# Nanobody substitutions against a *Vallitalea guaymasensis* carrier domain

The target was a carrier domain-containing protein from *Vallitalea guaymasensis*, possibly a single domain of it.

Target sequence: MTDNNIKEQIVNLINTVKGINLKEEDYDEHLFSSKIDLSPRDLVYVFLKIEELFKTKIPEENIINEDFITINKITEIVSSVR

The binder was a nanobody of 119 residues, numbered sequentially along its chain rather than by an antibody scheme.

Starting sequence: QVQLQESGGGLVQAGGSLRLSCAASGSTSGILVTGWYRQAPGKLRELVAAILFFGLKIYADSVKGRFTISRDNAKNTVYLQMNSLKAEDTAVYYCNAFVILGGDPSDYWGQGTQVTVSS

The two are predicted to dock like this:
């Protein structure tokens, strides 16, 4: 699965969760910024759906605060653990 | 099913430090988010910091660089280290645990602990 396909699925998931339409300029935006405004619960839902969609388990120690906070960073993590 | 007990609040001089503790008991294996919220008189309850089950830490902009959330899984306890306290940090601080059990989301709240910052 390519990084672009992975990214598209993550974007679609977040768009669905928040009812928004993210654009490419948003892919480095902090998910908790006022522009995207995910809550902690939203991110837990997103995390769990990512594990389901990509049939993977992301160990807690493989995620650091700075790395699971933008669409591009999440895409990198998923690509690395697929 | 989850009980939360806060401790560590009190009166402190501006510029000082406090460490809040939130001890969880009961069915704690299902906790997905543990966090600290605060409510000042006449204001809405606001998120201060949270730690997600996969280790991500989240901070409100007003506390970044001053507050640190941490977790001790062996004790089922989450801490909030509050440094460089300001009068605006005065509030009741509530511990929250977000759980999904049997597909149903639930929030559990502590009774709150008062933090008062004097100048």
């Amino acid at each position: 699965m390519t990084d672009n396909n992975i990214k598209e699925q993550i974007v679609n998931l977040i768009n669905t969760v928040k009812g928004i339409n993210l654009k490419e300029e948003d892919y480095d935006e902090h998910l908790f910024s006022s522009k995207i405004d995910l809550s902690p619960r939203d991110l837990v839902y997103v995390f769990l759906k990512i594990e389901e969609l990509f049939k993977t388990k992301i160990p807690e120690e493989n995620i650091i605060n700075e790395d699971f906070i933008t669409i591009n960073k999440i895409t990198e993590i998923v690509s690395s653990v697929r | 099913q989850v009980q939360l007990q806060e401790s560590g609040g009190g009166l402190v001089q501006a510029g000082g430090s406090l460490r809040l503790s939130c001890a969880a008991s009961g069915s704690t294996s299902g906790i997905l988010v543990t966090g600290w919220y605060r409510q000042a008189p006449g204001k809405l309850r606001e998120l201060v910091a949270a730690i997600l089950f996969f280790g991500l830490k989240i901070y409100a902009d007003s506390v970044k660089g001053r507050f640190t959330i941490s977790r001790d899984n062996a004790k089922n306890t989450v801490y909030l280290q509050m440094n460089s306290l300001k009068a605006e940090d005065t509030a009741v601080y509530y511990c929250n645990a977000f759980v999904i059990l049997g597909g149903d989301p639930s929030d559990y709240w502590g009774q709150g602990t008062q933090v008062t910052v004097s100048s």

The site on the target comprised helical residues, including Pro40, Arg41, Val44, Tyr45, Phe47, Leu48, Glu51, Glu60 and Ile63, and the loop residues Phe32, Ile64, Glu66 and Ile69. All structures and outcomes here were computed predictions, assessed at the interface, and none was measured.

## Candidate 1: L52M

With L52M in CDR2, predicted affinity for the target was about maintained. The starting design had no reliable pose, so there were no earlier contacts for comparison. Met52 lay against the target's Phe32, Pro40, Leu43 and Val44, but brought no clear advantage, and the starting design remained the running best.

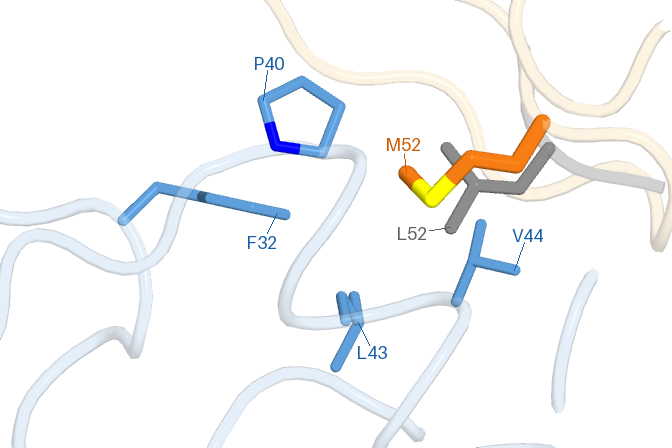
L52M, with the old side chain in gray, the new one in orange, and target residues Phe32, Pro40, Leu43 and Val44 in blue. Here and below, any dashes link polar atoms that lie close in one sampled model; the description keeps to bonds found in a majority of the models.

## Candidate 2: V33I and K57R

Introduced into the running best, V33I and K57R produced a large gain in predicted binding. Ile33, in CDR1, settled against the target's Pro40, Arg41 and Val44, while Arg57, in CDR2, only grazed target Glu66. Isoleucine's extra carbon may have filled space against the helix, although neither substitution was tested alone. Both were carried forward.

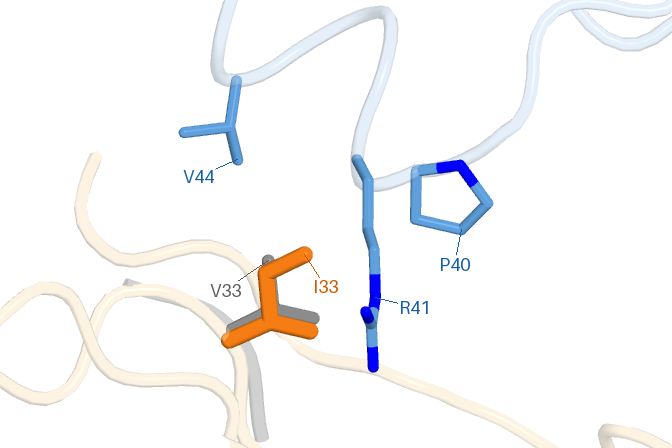
V33I beside target residues Pro40, Arg41 and Val44.

## Candidate 3: F53Y and F54M

Set against the running best, the F53Y and F54M variant was predicted to bind tighter. In CDR2, Tyr53 kept phenylalanine's packing against target Val44, Phe47 and Leu48, and added hydrogen bonds to Glu51 and the Leu48 backbone. Met54 retained target Val44, Phe47 and Ile63 but gave up Leu43 and Phe68. The binder's Arg57 also gained a hydrogen bond to the backbone of target Ile64.

A ring tipped with a hydroxyl plausibly suited a hydrophobic patch with an acidic edge. The pair became part of the running best.

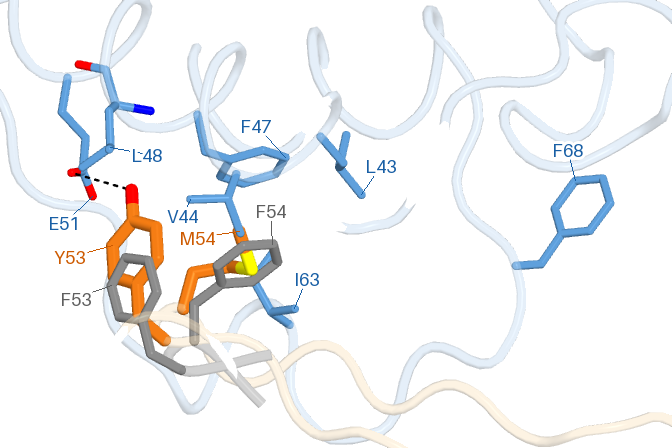
F53Y and F54M among target residues Leu43, Val44, Phe47, Leu48, Glu51, Ile63 and Phe68.

## Candidate 4: L32F and G55S

The L32F and G55S variant's predicted affinity decreased sharply. Leu32, in CDR1, had rested on target Val44, and Gly55, in CDR2, had brushed target Glu60, Ile63 and Ile64. The variant could not be placed reliably. Either the larger ring or the loss of glycine's backbone freedom could have been responsible.

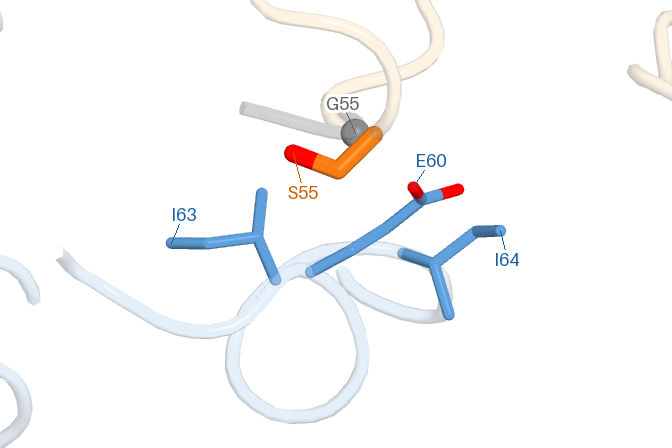
G55S, laid onto the earlier design's pose, near target Glu60, Ile63 and Ile64.

## Candidate 5: Y53Q and D107P

Adding Y53Q and D107P to the running best produced a large loss in modelled binding. No dependable pose remained. The pair removed both the ring that had covered target Val44, Phe47 and Leu48 and the CDR3 carboxylate that had formed a salt bridge with target Arg41. Proline may also have distorted CDR3.

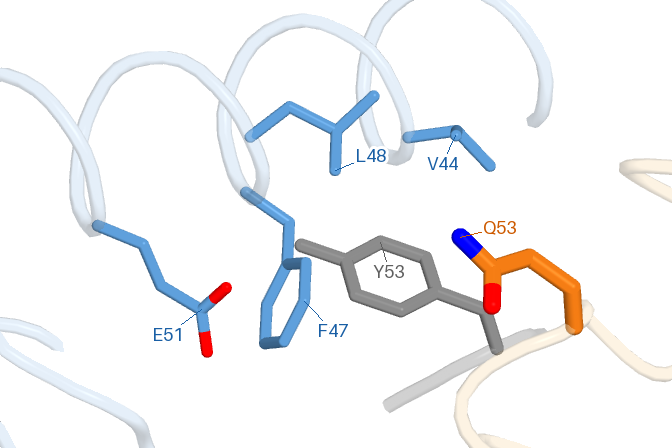
Y53Q with target residues Val44, Phe47, Leu48 and Glu51.

## Candidate 6: Y53P

Compared with the running best, the Y53P variant was predicted to bind far more weakly. Its position on the target was uncertain. Proline could offer neither tyrosine's broad face nor its hydroxyl for target Glu51, and its constrained backbone may have reshaped CDR2.

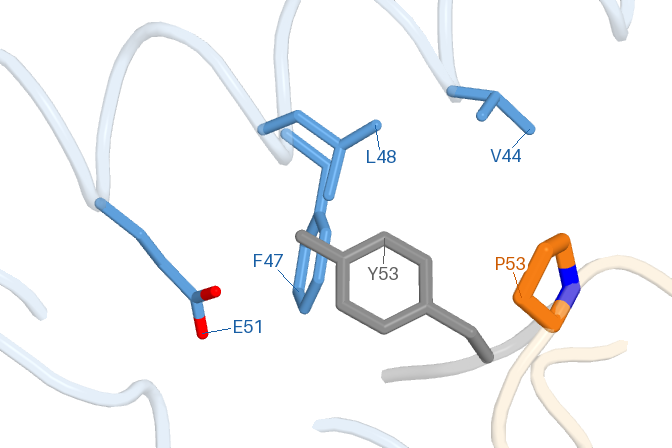
Y53P beside target Val44, Phe47, Leu48 and Glu51.

## Candidate 7: L52V and G55Y

With L52V and G55Y, computed affinity fell steeply. Leu52 had contacted target Leu43 and Val44, but the variant gave no trustworthy pose. The shorter valine may have fallen short of that surface, or tyrosine may have been too bulky for glycine's place in the loop.

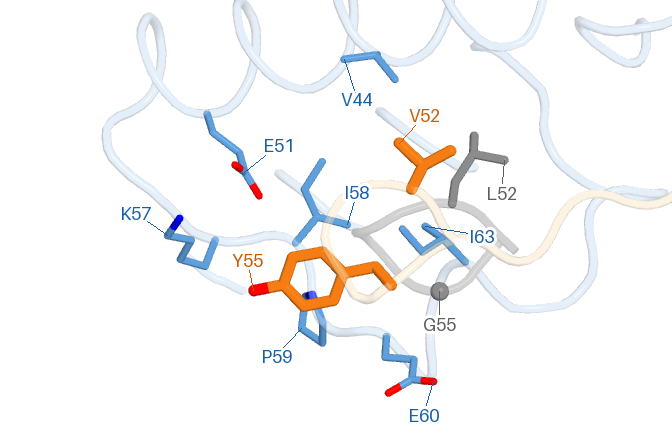
L52V and G55Y with target residues including Val44, Glu51, Glu60 and Ile63.

## Candidate 8: G55A and F98H

Brought into the running best, G55A and F98H caused a large predicted loss in binding. Phe98, in CDR3, had leaned on target Arg41, and the smaller, more polar histidine may have done this poorly. With no credible pose for the variant, that idea could not be checked, and alanine could equally have been the cause.

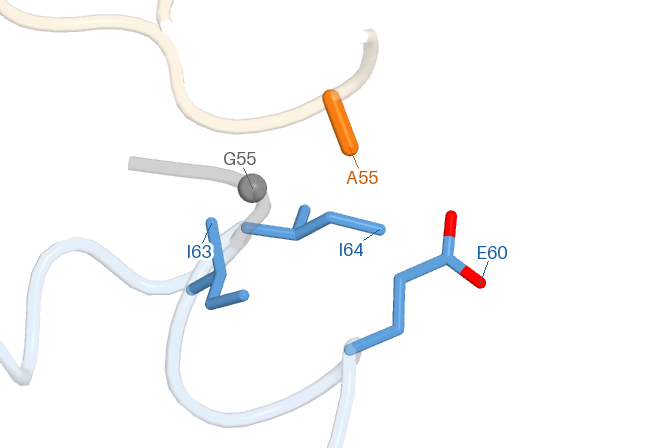
G55A near target residues Glu60, Ile63 and Ile64.

## Candidate 9: G55A and I58L

The G55A and I58L variant was expected to bind much more weakly than the running best. Ile58, in CDR2, had sat against target Phe32 and Pro40, and the new contacts could not be established. Another large loss on replacing Gly55, this time with a conservative partner, suggested that the loop needed glycine, though no candidate isolated that position.

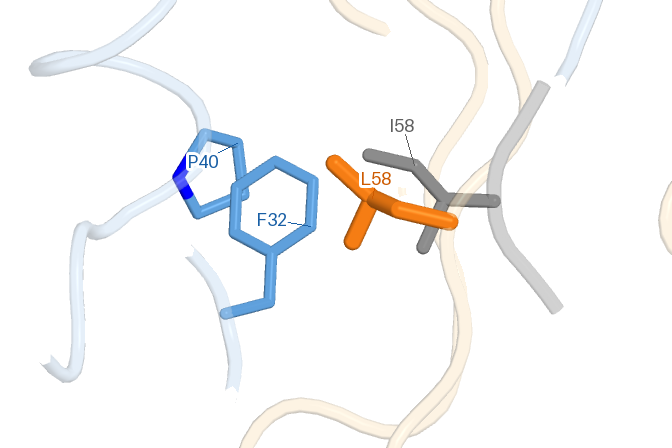
I58L beside target Phe32 and Pro40.

## Candidate 10: Y53Q

With Y53Q alone, predicted affinity decreased. Gln53 only skimmed target Phe47 and Leu48 and made none of tyrosine's hydrogen bonds. The binder's Met54 shifted from target Val44 to Leu43, and Arg57 lost its bond to the backbone of target Ile64. A polar tip without the ring was apparently insufficient. The loss was milder than in candidate 5, implying that D107P had added harm there.

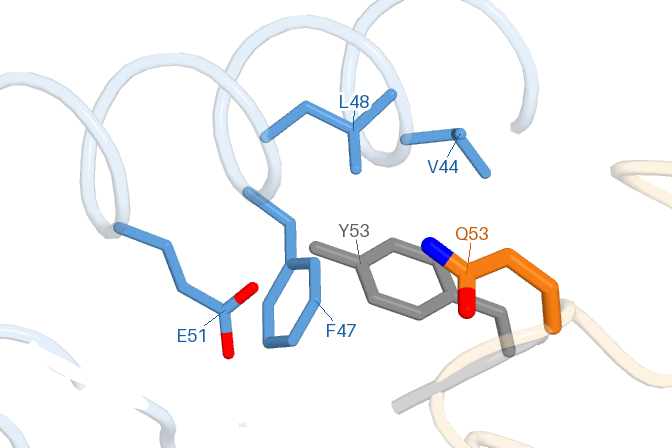
Y53Q alongside target Val44, Phe47, Leu48 and Glu51.

## Candidate 11: Y53W and F98Y

In the running best, Y53W and F98Y together produced a large drop in modelled binding. Both positions stayed aromatic, yet no convincing pose emerged. Tryptophan may have fitted poorly where Tyr53 had reached target Glu51, or the added hydroxyl at position 98 may have been hard to accommodate near target Arg41.

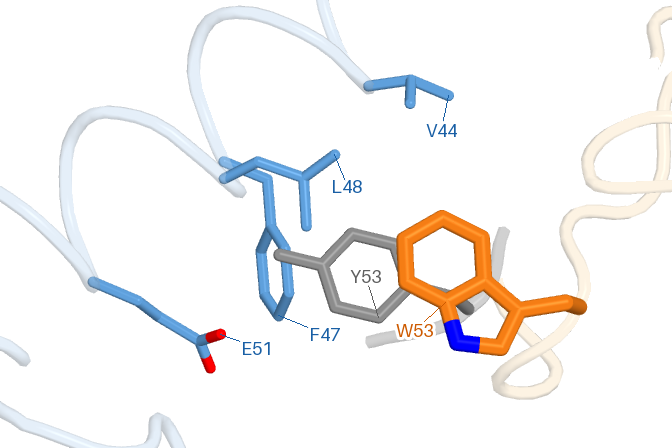
Y53W with target Val44, Phe47, Leu48 and Glu51.

## Candidate 12: F98W

Against the running best, the F98W variant was predicted to bind tighter. Phe98 had met only target Arg41, whereas Trp98 extended across Arg41, Val44 and Tyr45. The binder's Ile100 also came into contact with target Tyr45. The broader indole probably let CDR3 cover more of the helix, and F98W was carried forward.

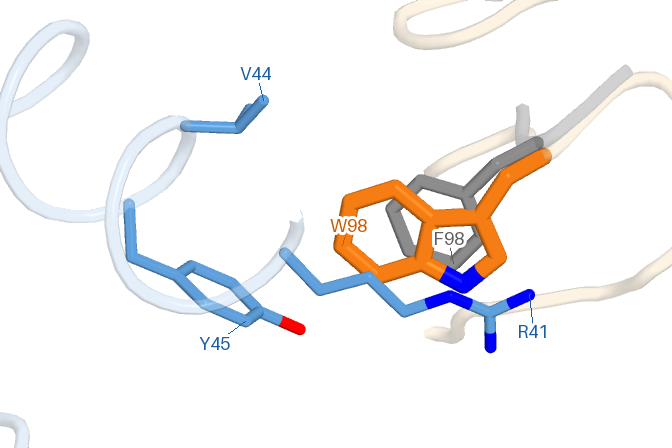
F98W beside target residues Arg41, Val44 and Tyr45.

## Candidate 13: L56K and R57A

The L56K and R57A variant's computed affinity decreased greatly. Leu56, in CDR2, had nestled among target Phe32, Ile63 and Ile69. Lys56 kept only Ile69 of these and hydrogen-bonded to the backbone of target Glu66. Ala57 lost arginine's contact with target Ile64 and found no stable replacement. The new polar bond apparently could not repay the lost packing.

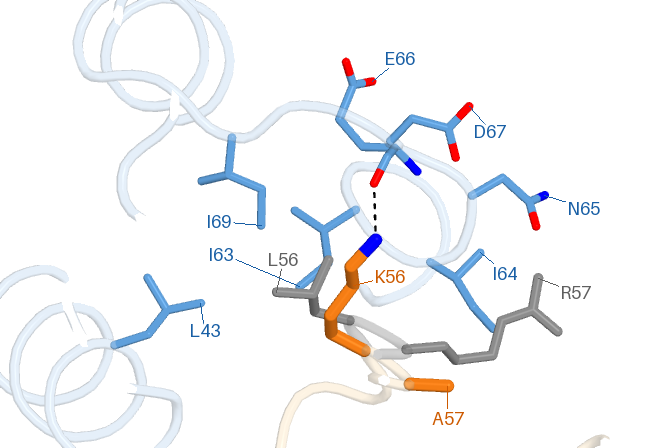
L56K and R57A with target residues including Ile63, Ile64, Glu66 and Ile69.

## Candidate 14: I33D and G55N

Introducing I33D and G55N produced a large loss in predicted binding. Asp33 traded isoleucine's packing against target Pro40, Arg41 and Val44 for a salt bridge with Arg41, and Asn55 pressed against target Glu60. Elsewhere, binder Leu32 reached target Leu48 and binder Asn96 hydrogen-bonded to Arg41, but Trp98 and Ile100 both lost target Tyr45. Placing a charge on a largely nonpolar patch may have cost more than the bridge returned, although replacing Gly55 was also suspect.

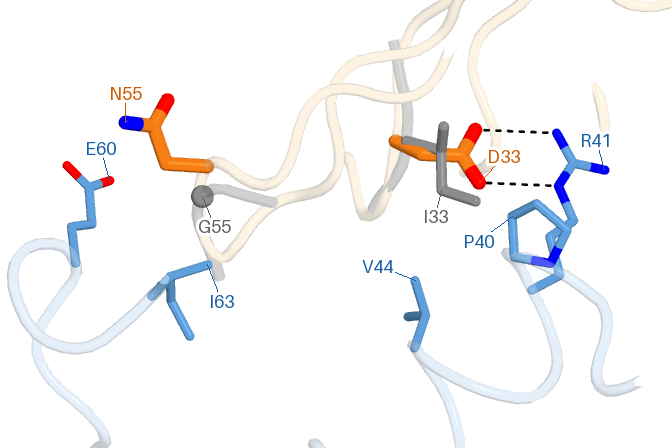
I33D and G55N with target Pro40, Arg41, Val44, Glu60 and Ile63.

## Candidate 15: M54Y and W98I

Relative to the running best, the M54Y and W98I variant was modelled as binding far more weakly. It had no reliable placement. A rigid tyrosine may not have fitted where flexible Met54 had lain among target Val44, Phe47 and Ile63, and isoleucine was probably too small to span target Arg41, Val44 and Tyr45 as Trp98 had.

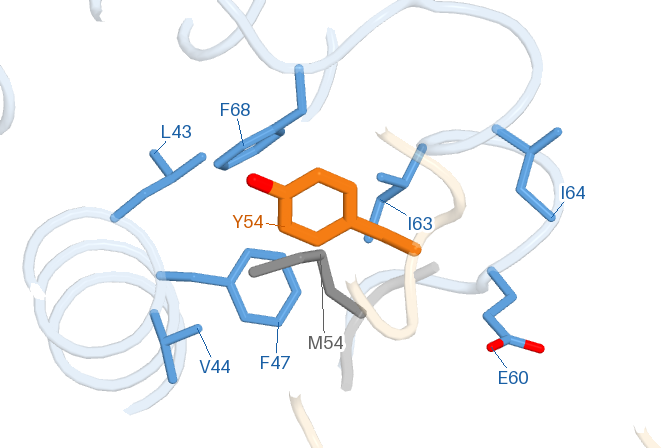
M54Y among target residues including Val44, Phe47, Glu60 and Ile63.

## Candidate 16: R57A and D107N

With R57A and D107N, predicted affinity dropped sharply. Ala57 again lost hold of target Ile64, and neutral Asn107 made a hydrogen bond to target Arg41 in place of aspartate's salt bridge. Charge pairing may have mattered, but R57A had also featured in candidate 13, so the loss could not be assigned to either substitution.

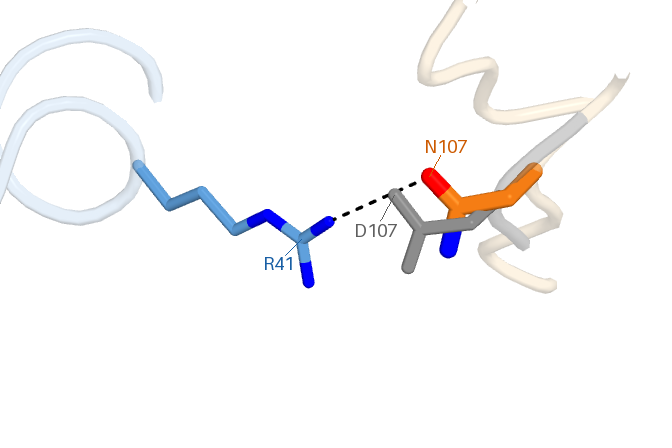
D107N beside target Arg41.

## Candidate 17: Y53F

Placed in the running best, the reversion Y53F produced a large loss in computed binding. Phe53 still covered target Val44, Phe47 and Leu48, but no longer touched or hydrogen-bonded to Glu51. Because only the hydroxyl was removed, this was the clearest evidence of its value, most likely through that bond.

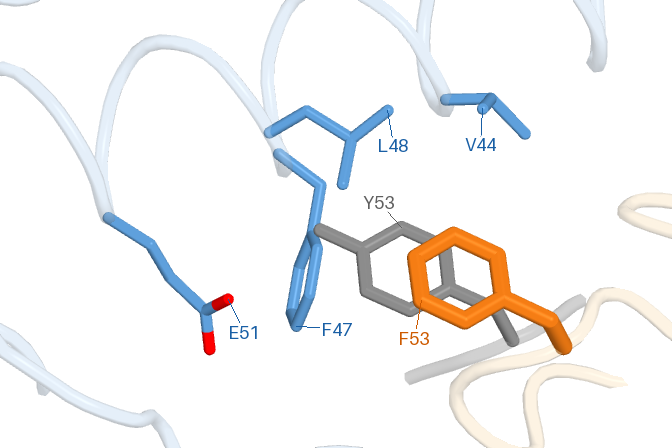
Y53F with target Val44, Phe47, Leu48 and Glu51.

## Candidate 18: Y53L

The Y53L variant was predicted to bind more weakly than the running best. Leu53 kept target Phe47 and Leu48 but lost Val44 and Glu51. The binder's Leu56 moved from target Ile63 to Glu66, and Trp98 came away from target Val44 and Tyr45. The contacts did not explain why leucine, which also lacked the hydroxyl, cost less than phenylalanine.

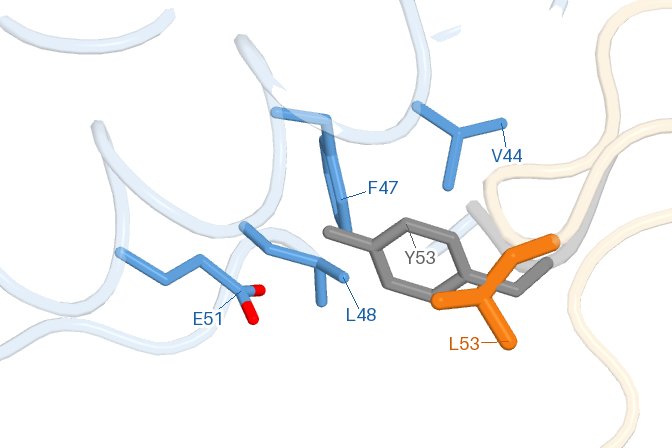
Y53L near target Val44, Phe47, Leu48 and Glu51.

## Candidate 19: I100V

The I100V variant's predicted affinity was essentially maintained. Ile100, in CDR3, had rested against target Tyr45, which the shorter valine only just reached. That contact therefore seemed to contribute little, and the running best kept isoleucine.

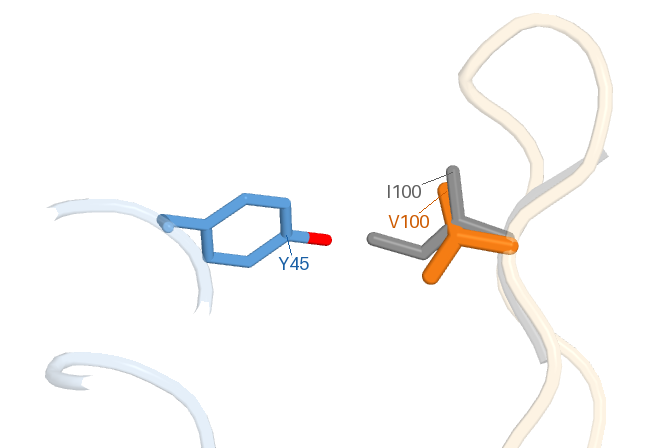
I100V beside target Tyr45.

## The final design

The best design overall was candidate 12, carrying V33I, F53Y, F54M, K57R and F98W. It was predicted to bind far better than the start, with moderate confidence in the modelled interface.

Final sequence: QVQLQESGGGLVQAGGSLRLSCAASGSTSGILITGWYRQAPGKLRELVAAILYMGLRIYADSVKGRFTISRDNAKNTVYLQMNSLKAEDTAVYYCNAWVILGGDPSDYWGQGTQVTVSS

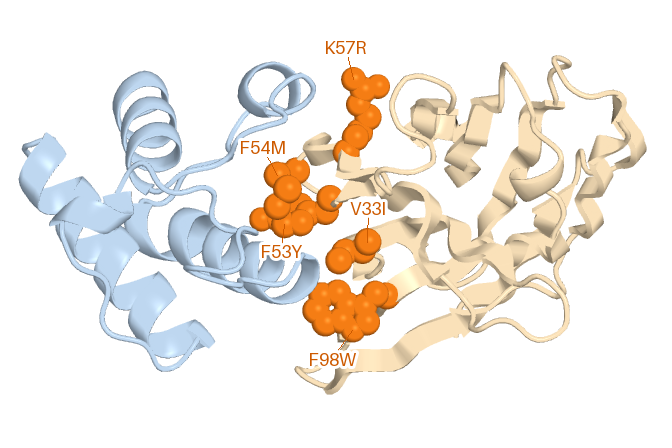
The whole final complex, with the target in pale blue, the binder in pale orange and the side chains that differ from the start as orange spheres.

## What this target wanted from a binder

The predictions favored hydrophobic cover around target Val44, supplied by the binder's Leu32, Ile33, Leu52, Tyr53, Met54 and Trp98. Single substitutions gave the firmest preferences: tyrosine at position 53, with a ring for packing and a hydroxyl for target Glu51, and a broad tryptophan at 98, reaching from target Arg41 to Tyr45. Position 100 accepted either isoleucine or valine.

Paired substitutions pointed less firmly to aliphatic side chains at binder positions 33, 56 and 58, glycine at 55, arginine at 57, and an acidic residue at 107 facing target Arg41. The binder's framework Arg71 formed a salt bridge with target Glu60 but was never varied.

The predictions argued against replacing Tyr53, even with another aromatic, adding a side chain at 55, or putting proline at 53 or 107. They also disfavored the candidates that exchanged hydrophobic packing at 33 or 56 for a charge, even when a new salt bridge or hydrogen bond formed.